# Recognizing a mixed aromatic and charged surface on a pRiA4b Orf3-like protein

A surface that mixes aromatic rings with charged groups poses a problem of placement: a binder must cover the rings without stranding the charges away from water. The loop-rich site on this bacterial plasmid pRiA4b Orf3-like domain-containing protein was such a surface, with phenylalanines and tryptophans among aspartates and arginines. Every structure and binding outcome described here was computed rather than measured.

Target sequence: MILTLRVECVFGLHLENQCIRVIEIDEQMSLYDLHDAIQDAVGFDRDHPFAFFVANSASPFARRRWLTDAEGWDDQENYFRNTRLSDVYPLNRKHLYYLFDFGDDWTFEIRRGRRANPPEDRVRYPRVVSRTGPNPQQYPNIDGW

Starting 63-residue minibinder: MNETLLARYRQPKPLKIIILDVYETDDGKLKYVVTIIEPNSSMTMVIPEKAALKLIEKMLAAQ

Backbone model:
């Protein structure tokens, strides 16, 4: 089944404009696939650390439940590659958050739409079906005046 | 498991602290562990070397 995810950039050190991307993704795809889809949707380079957490809001004072391999010291990317979106949802009155670049704190709030739909023939997923606002500047130019 | 701490990078920020530890494991490989401490939560996870080096670069630039 295909999930519709409203992904909104709610914080980043250099965030200047509203940024919303609506992404359709198969629920059998991984958290790593979701990370890739968001990066493509906002035009970021992927070489920074990232993580996911569940919370009732983006507030830094909210209680955040980090999605991690609680038992291991193994590379966390294996956990993200092996955790499906169907393992994460449904969430009870909480949202999924994607944190990218722990220095600049690019934070995305992910709200799942109420309906899951069958995949459409000849459509590749994930795909962006709506864009609001420009891509954020990951590396703003600090030269000049 | 026996792991030796080789380095620790610490960056305090408003409302959180980020720590990156570099360990040498028994087999001589490096392991990179990030810890984020926030008012009402914390997490620790192993990250790949490429991501860790990028984080170190940002931490050093902020000094």
């Amino acid at each position: 089944m295909i999930l519709t995810l409203r992904v909104e950039c709610v914080f980043g050190l250099h965030l200047e404009n509203q940024c919303i991307r609506v992404i359709e993704i198969d629920e059998q795809m991984s958290l790593y696939d979701l990370h890739d889809a968001i990066q493509d949707a906002v035009g970021f380079d992927r070489d920074h650390p990232f993580a996911f957490f569940v919370a009732n809001s983006a507030s830094p004072f909210a209680r955040r439940r980090w999605l991690t391999d609680a038992e291991g010291w193994d590379d966390q990317e294996n956990y993200f590659r092996n955790t499906r979106l169907s393992d994460v949802y449904p969430l009870n009155r909480k949202h999924l958050y994607y944190l990218f670049d722990f220095g600049d704190d690019w934070t995305f709030e992910i709200r799942r739409g109420r309906r899951a739909n069958p995949p459409e023939d000849r459509v590749r997923y994930p795909r962006v079906v709506s864009r609001t606002g420009p891509n954020p500047q990951q590396y703003p130019n600090i030269d000049g005046w | 498991m026996n792991e030796t701490l080789l380095a620790r990078y610490r960056q305090p920020k408003p409302l959180k602290i980020i720590i990156l530890d570099v360990y040498e494991t028994d087999d001589g490989k490096l392991k990179y562990v990030v810890t984020i401490i926030e008012p009402n939560s914390s997490m620790t996870m192993v990250i790949p070397e490429k991501a860790a080096l990028k984080l170190i670069e940002k931490m050093l630039a902020a000094q």

The starting binder laid its strands across the target's Phe102 and Trp66, and a helix against target Asp47, His48 and Pro49. All mutations were made in the binder, each variant being built on and compared with the best design so far.

## 1. Glu38Gln

Glu38Gln decreased predicted affinity. The strand glutamate had packed against target Arg64 and formed a salt bridge with it, whereas glutamine offered only a hydrogen bond. Since the side chains are similar in shape, the charge probably mattered.

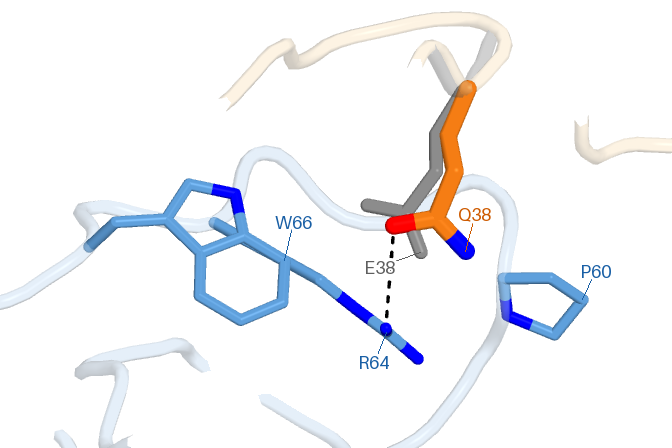
Glu38Gln near target Pro60, Arg64 and Trp66, with the old side chain gray, the new one orange and target residues blue. These views use one predicted model apiece and draw its polar contacts as dashes; the text counts only contacts that most of the models share.

## 2. Glu38Lys and Ala51Ile

With Glu38Lys and Ala51Ile, the binder was predicted to bind far more weakly. Glu38 had paired with target Arg64, and the binder's helical Ala51 had touched target Pro49. No reliable complex emerged. Repulsion between lysine and arginine was a plausible cause, though isoleucine may have contributed.

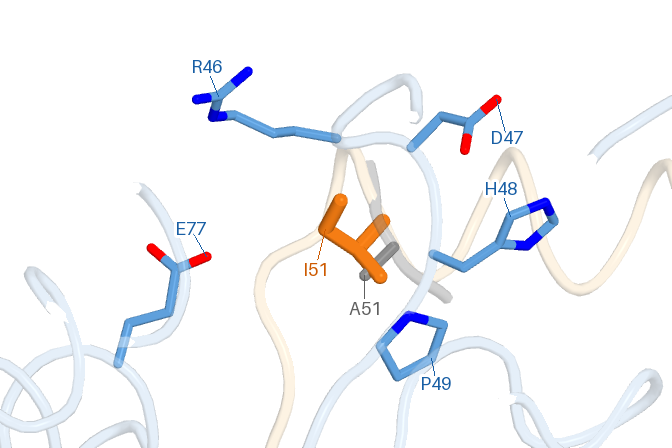
Binder mutation Ala51Ile beside target Asp47, His48 and Pro49.

## 3. Lys16Asn and Ser41Arg

Lys16Asn with Ser41Arg underperformed badly in silico. Asn16 lost the strand lysine's salt bridge to target Asp105. Ser41 had rested against target Arg64; arginine hydrogen-bonded to that residue's backbone but brought positive charge close to target Arg63. This repulsion may explain why binder Pro39, nearby, lost contact with target Phe61.

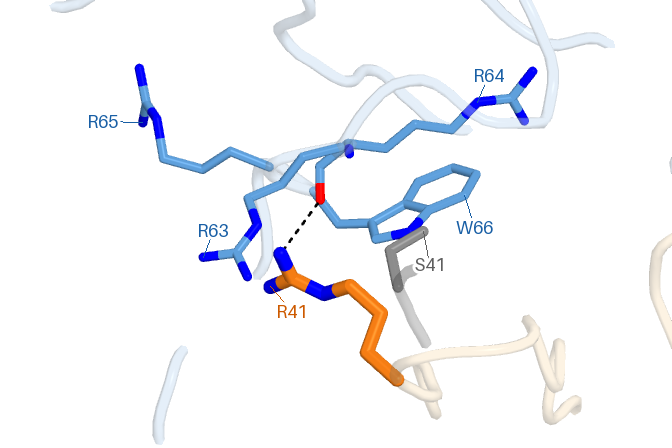
Ser41Arg beside target Arg63, Arg64 and Trp66.

## 4. Val46Thr

The predicted effect of Val46Thr was negative. Threonine kept this strand position's packing on target Trp73, Asp74 and Asp75 and its backbone hydrogen bond with Gln76, and added a hydrogen bond to the Trp73 backbone. That gain perhaps failed to repay the cost of stripping water from a hydroxyl.

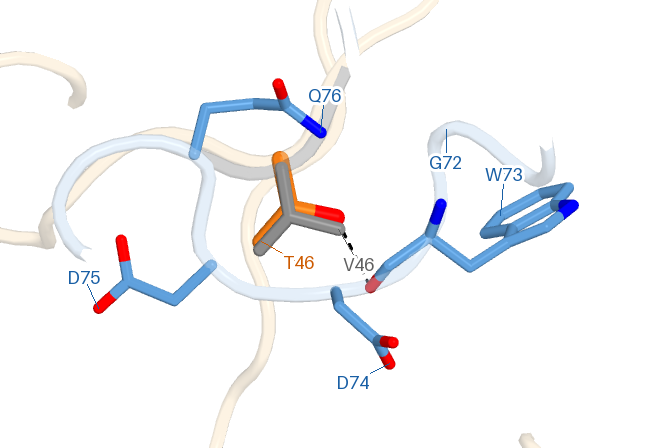
Val46Thr against target Trp73, Asp74, Asp75 and Gln76.

## 5. Met43Tyr

Met43Tyr was expected to be a much weaker binder. The strand methionine had packed against target Trp66 and Phe102, and with tyrosine no dependable binding pose was found. A flexible thioether presumably fitted between these rings better than a rigid phenol.

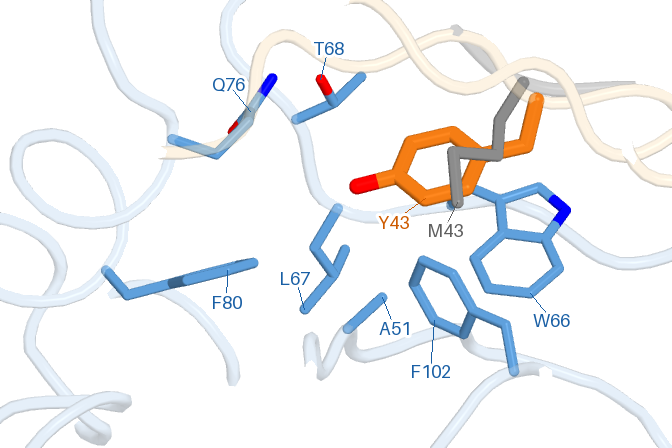
Met43Tyr among target Trp66, Thr68 and Phe102.

## 6. Glu38Met and Pro48Trp

Predicted affinity decreased with Glu38Met and Pro48Trp. Met38 packed on target Pro60 and Arg64 but could not form the salt bridge. In a binder loop, Trp48 kept proline's contact with target Glu77 and exchanged Asp75 for Phe50. The new packing apparently did not offset the lost charge pair or loop rigidity.

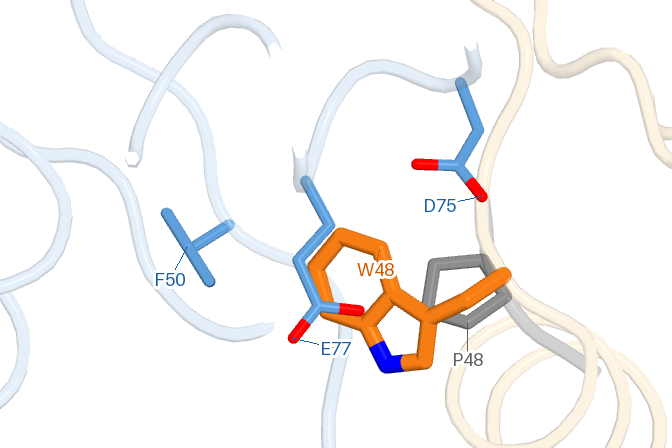
Pro48Trp near target Phe50, Asp75 and Glu77.

## 7. Gln11Trp

Gln11Trp increased predicted affinity and became the best design so far. Glutamine, on the first strand, had made no lasting target contact; tryptophan packed on target Gly103. Glycine leaves its backbone exposed, which probably suited a flat ring. The gain came although binder Lys13 lost its salt bridge to target Asp105.

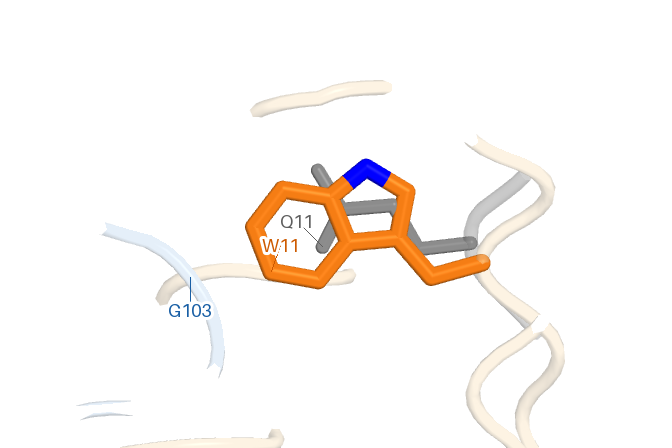
Gln11Trp beside target Gly103.

## 8. Ala7Lys and Leu15Phe

Ala7Lys with Leu15Phe outperformed the best design so far in silico, and both were carried forward. Position 7, on the first strand, made no stable contact before or after. In a loop, Phe15 packed on target Pro60 and Phe61, as leucine had. An aromatic face may suit those rings better, but the unchanged partners left the credit uncertain.

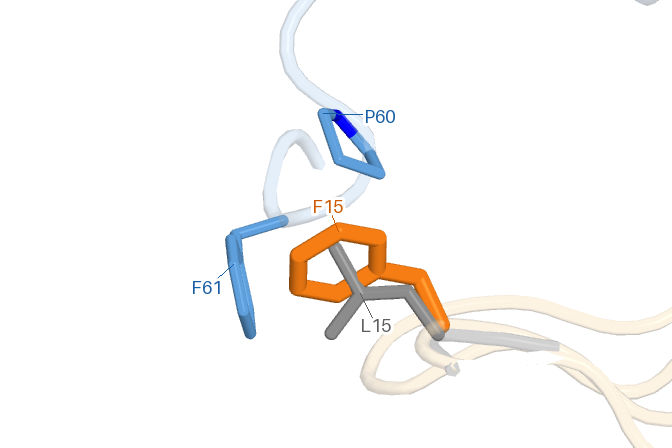
Leu15Phe against target Pro60 and Phe61.

## 9. Trp11Leu and Val46Asn

The variant carrying Trp11Leu and Val46Asn was predicted to bind more weakly. Leucine only grazed target Phe102 and Gly103, where tryptophan had packed on the glycine. Asn46 merely brushed target Asp74, Asp75 and Gln76, losing valine's packing and backbone hydrogen bond. Either loosened contact could have been responsible.

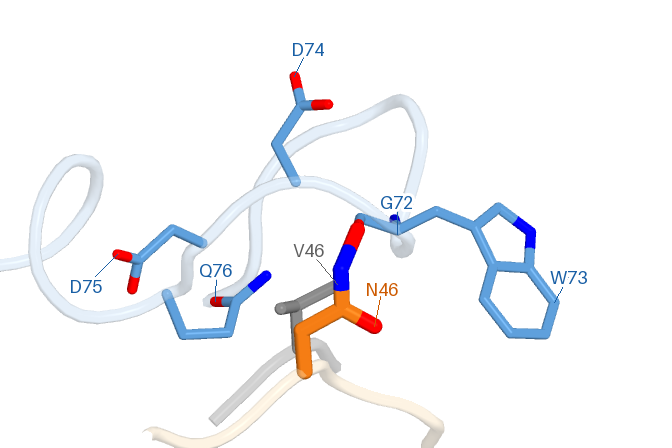
Val46Asn near target Asp74, Asp75 and Gln76.

## 10. Met45Trp and Ala51Tyr

Met45Trp and Ala51Tyr together had a strongly negative predicted effect. Trp45 kept the strand methionine's contacts with target Ala51, Gln76 and Phe102 and added Trp66 and Thr68. Binder Tyr51 spread beyond target Pro49 to Asp47, His48 and Phe50, and hydrogen-bonded to Glu77. However, binder Ser41, Met43 and Val46 all lost contacts, suggesting that the added bulk displaced their strand.

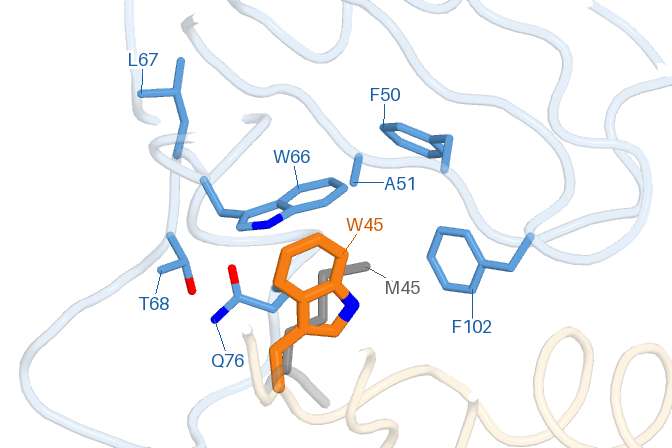
Met45Trp among target Ala51, Trp66, Thr68, Gln76 and Phe102.

## 11. Lys16Leu and Ile47Met

Predicted affinity decreased sharply with Lys16Leu and Ile47Met. Lys16 had paired with target Asp105, and the binder's loop residue Ile47 had packed on target Pro49. The variant gave no trustworthy complex, so contacts could not show which mutation was at fault.

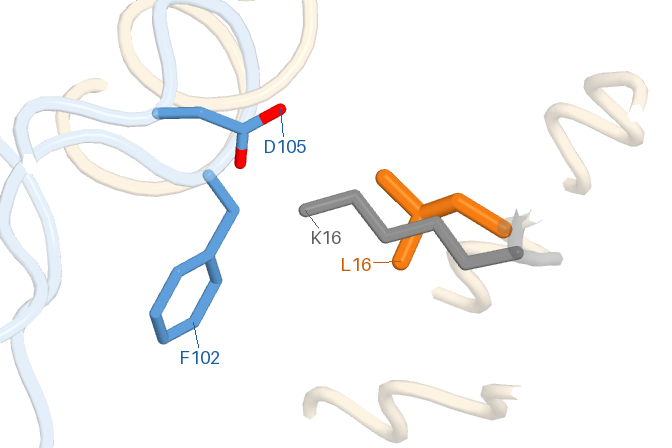
Lys16Leu near target Phe102 and Asp105, with the variant laid onto the earlier design's pose.

## 12. Ile47Val and Ala51Leu

Ile47Val with Ala51Leu was expected to be a stronger binder and became the best design so far. Val47 preserved the contact with target Pro49, while Leu51 extended alanine's reach from Pro49 to target Asp47 and His48. Leucine, which suits helices, may have filled space beside the smaller valine, though neither mutation was tested alone.

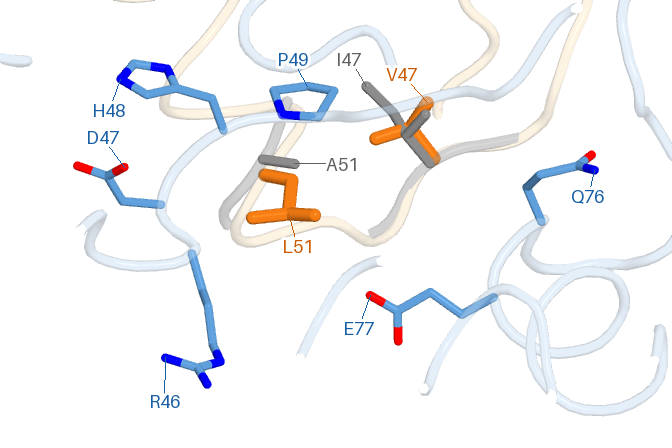
Binder mutations Ala51Leu and Ile47Val beside target Asp47, His48 and Pro49.

## 13. Phe15Tyr and Ser41Gln

Phe15Tyr combined with Ser41Gln underperformed in silico. Tyr15 still packed on target Pro60 and Phe61. Gln41 stayed against target Arg64 but traded serine's hydrogen bond to Trp66 for one to the Arg64 backbone. Binder Glu38 lost its packing on Arg64 and gained contact with Trp66, hinting that the longer side chain disturbed its neighbor.

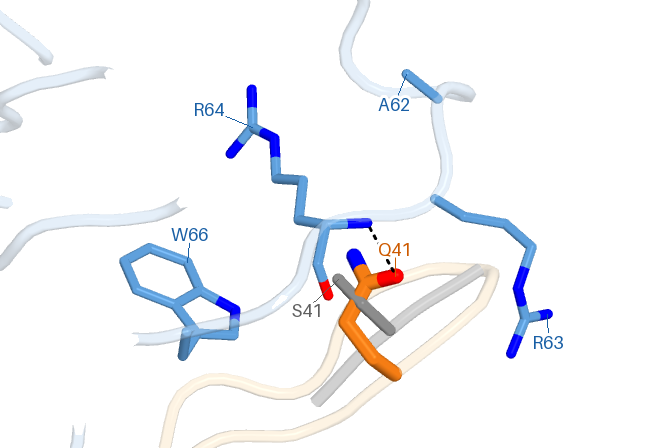
Ser41Gln near target Arg63, Arg64 and Trp66.

## 14. Glu38Trp and Met43Phe

The predicted effect of Glu38Trp with Met43Phe was negative. Trp38 packed broadly on target Pro60, Arg64, Trp66 and Leu99 but gave up the salt bridge. Phe43 retained target Trp66 and Phe102 while losing Thr68, which methionine had by then reached. Again, wider packing seemed a poor substitute for the charge pair.

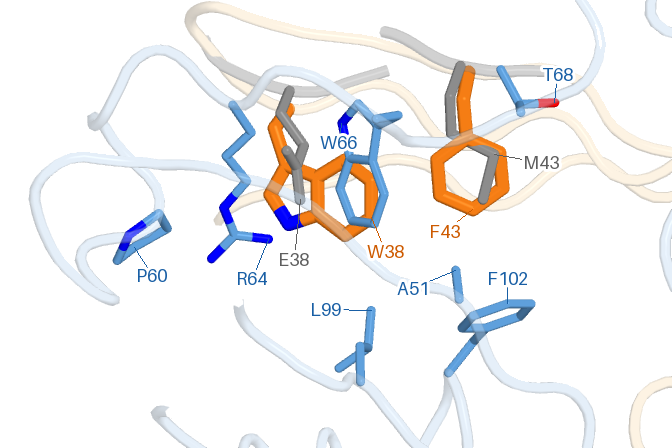
Glu38Trp and Met43Phe among target Pro60, Arg64, Trp66, Leu99 and Phe102.

## 15. Ile36Asp and Lys58Arg

Ile36Asp with Lys58Arg was predicted to bind much more weakly. On the helix, Arg58 kept lysine's salt bridges to target Asp101 and Asp104 and its contact with His48, losing only the packing on Asp101. Asp36 lay against target Phe102, as the strand isoleucine had. Pressing a carboxylate onto that nonpolar ring was the likelier penalty.

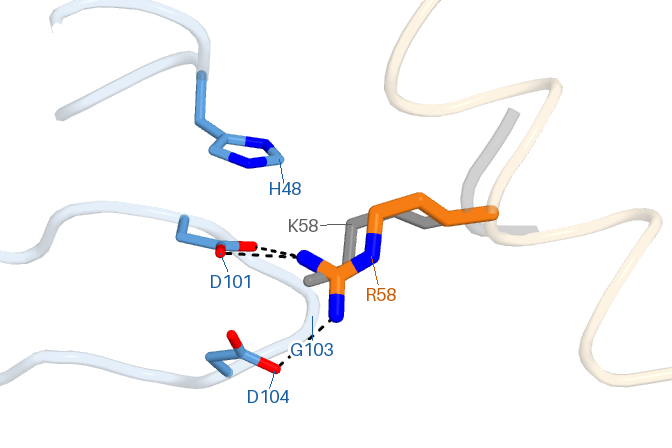
Lys58Arg near target His48, Asp101 and Asp104.

## 16. Lys16Ser

Lys16Ser left predicted affinity essentially unchanged and was not retained. Serine lost the salt bridge to target Asp105 and a hydrogen bond to the Phe102 backbone, but binder Lys13 took over both. This apparent redundancy suggested that losing the Lys16 charge did not by itself explain variants 3 and 11.

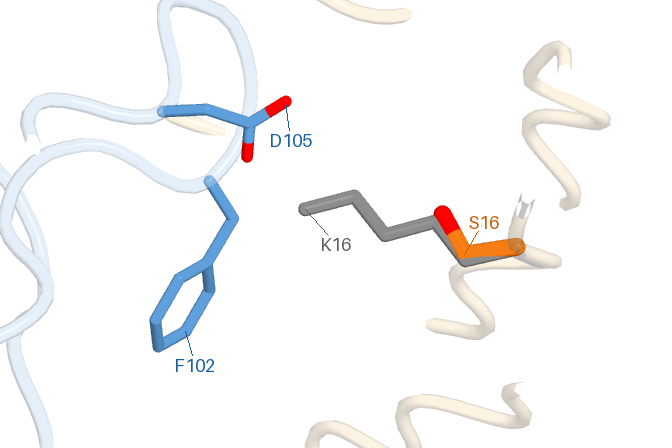
Lys16Ser near target Phe102 and Asp105.

## 17. Lys13Asn and Lys54Pro

With Lys13Asn and Lys54Pro, predicted affinity decreased steeply. Asn13 lost the strand lysine's hydrogen bond to the backbone of target Gly103. Pro54 kept contact with target His48 and added Asp47, but proline lacks the amide hydrogen that a helix needs. Helix distortion, the lost hydrogen bond or both could have been responsible.

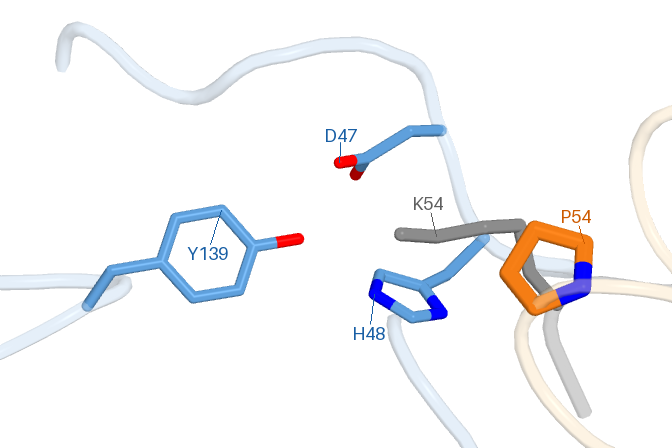
Lys54Pro near target Asp47, His48 and Tyr139.

## What the target wants from a binder

The best design overall was variant 12, carrying Ala7Lys, Gln11Trp, Leu15Phe, Ile47Val and Ala51Leu. It was predicted to bind far more tightly than the starting design, with a confidently modelled interface.

Final sequence: MNETLLKRYRWPKPFKIIILDVYETDDGKLKYVVTIIEPNSSMTMVVPEKLALKLIEKMLAAQ

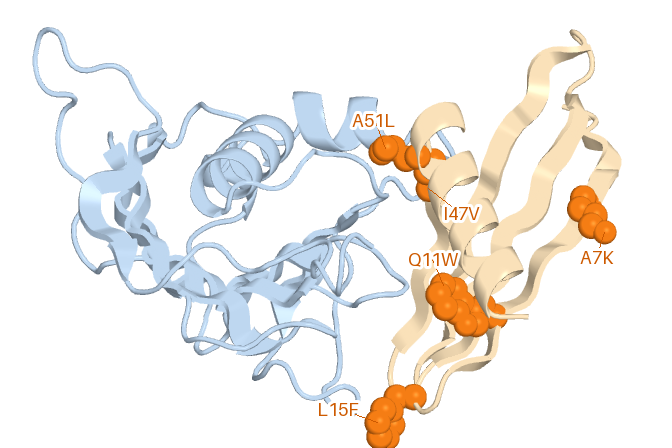
The final complex, with the target pale blue, the binder pale orange and side chains that differ from the start as orange spheres.

The predictions favored a nonpolar core on target Phe102, formed by binder Ile18, Val34, Ile36 and the flexible Met43 and Met45. Around it, they favored tryptophan at binder position 11 over target Gly103, and valine at 46 with its backbone bonded to target Gln76. Phe15 against target Pro60 and Phe61, and Val47 and Leu51 against target Pro49, were also favored, although only tested in combinations.

Among polar contacts, the predictions favored binder Glu38 opposite target Arg64, with a small serine at 41. Binder Lys58 paired with target Asp101 and Asp104, while one lysine near target Asp105 appeared sufficient.

The predictions argued against aromatic bulk at binder positions 43 and 45, polar residues at 46, charge at 36, positive groups facing the target's arginines and proline within the helix, though several of these warnings came from paired mutations. Added contact tended to help where it left the existing packing and the Arg64 salt bridge in place.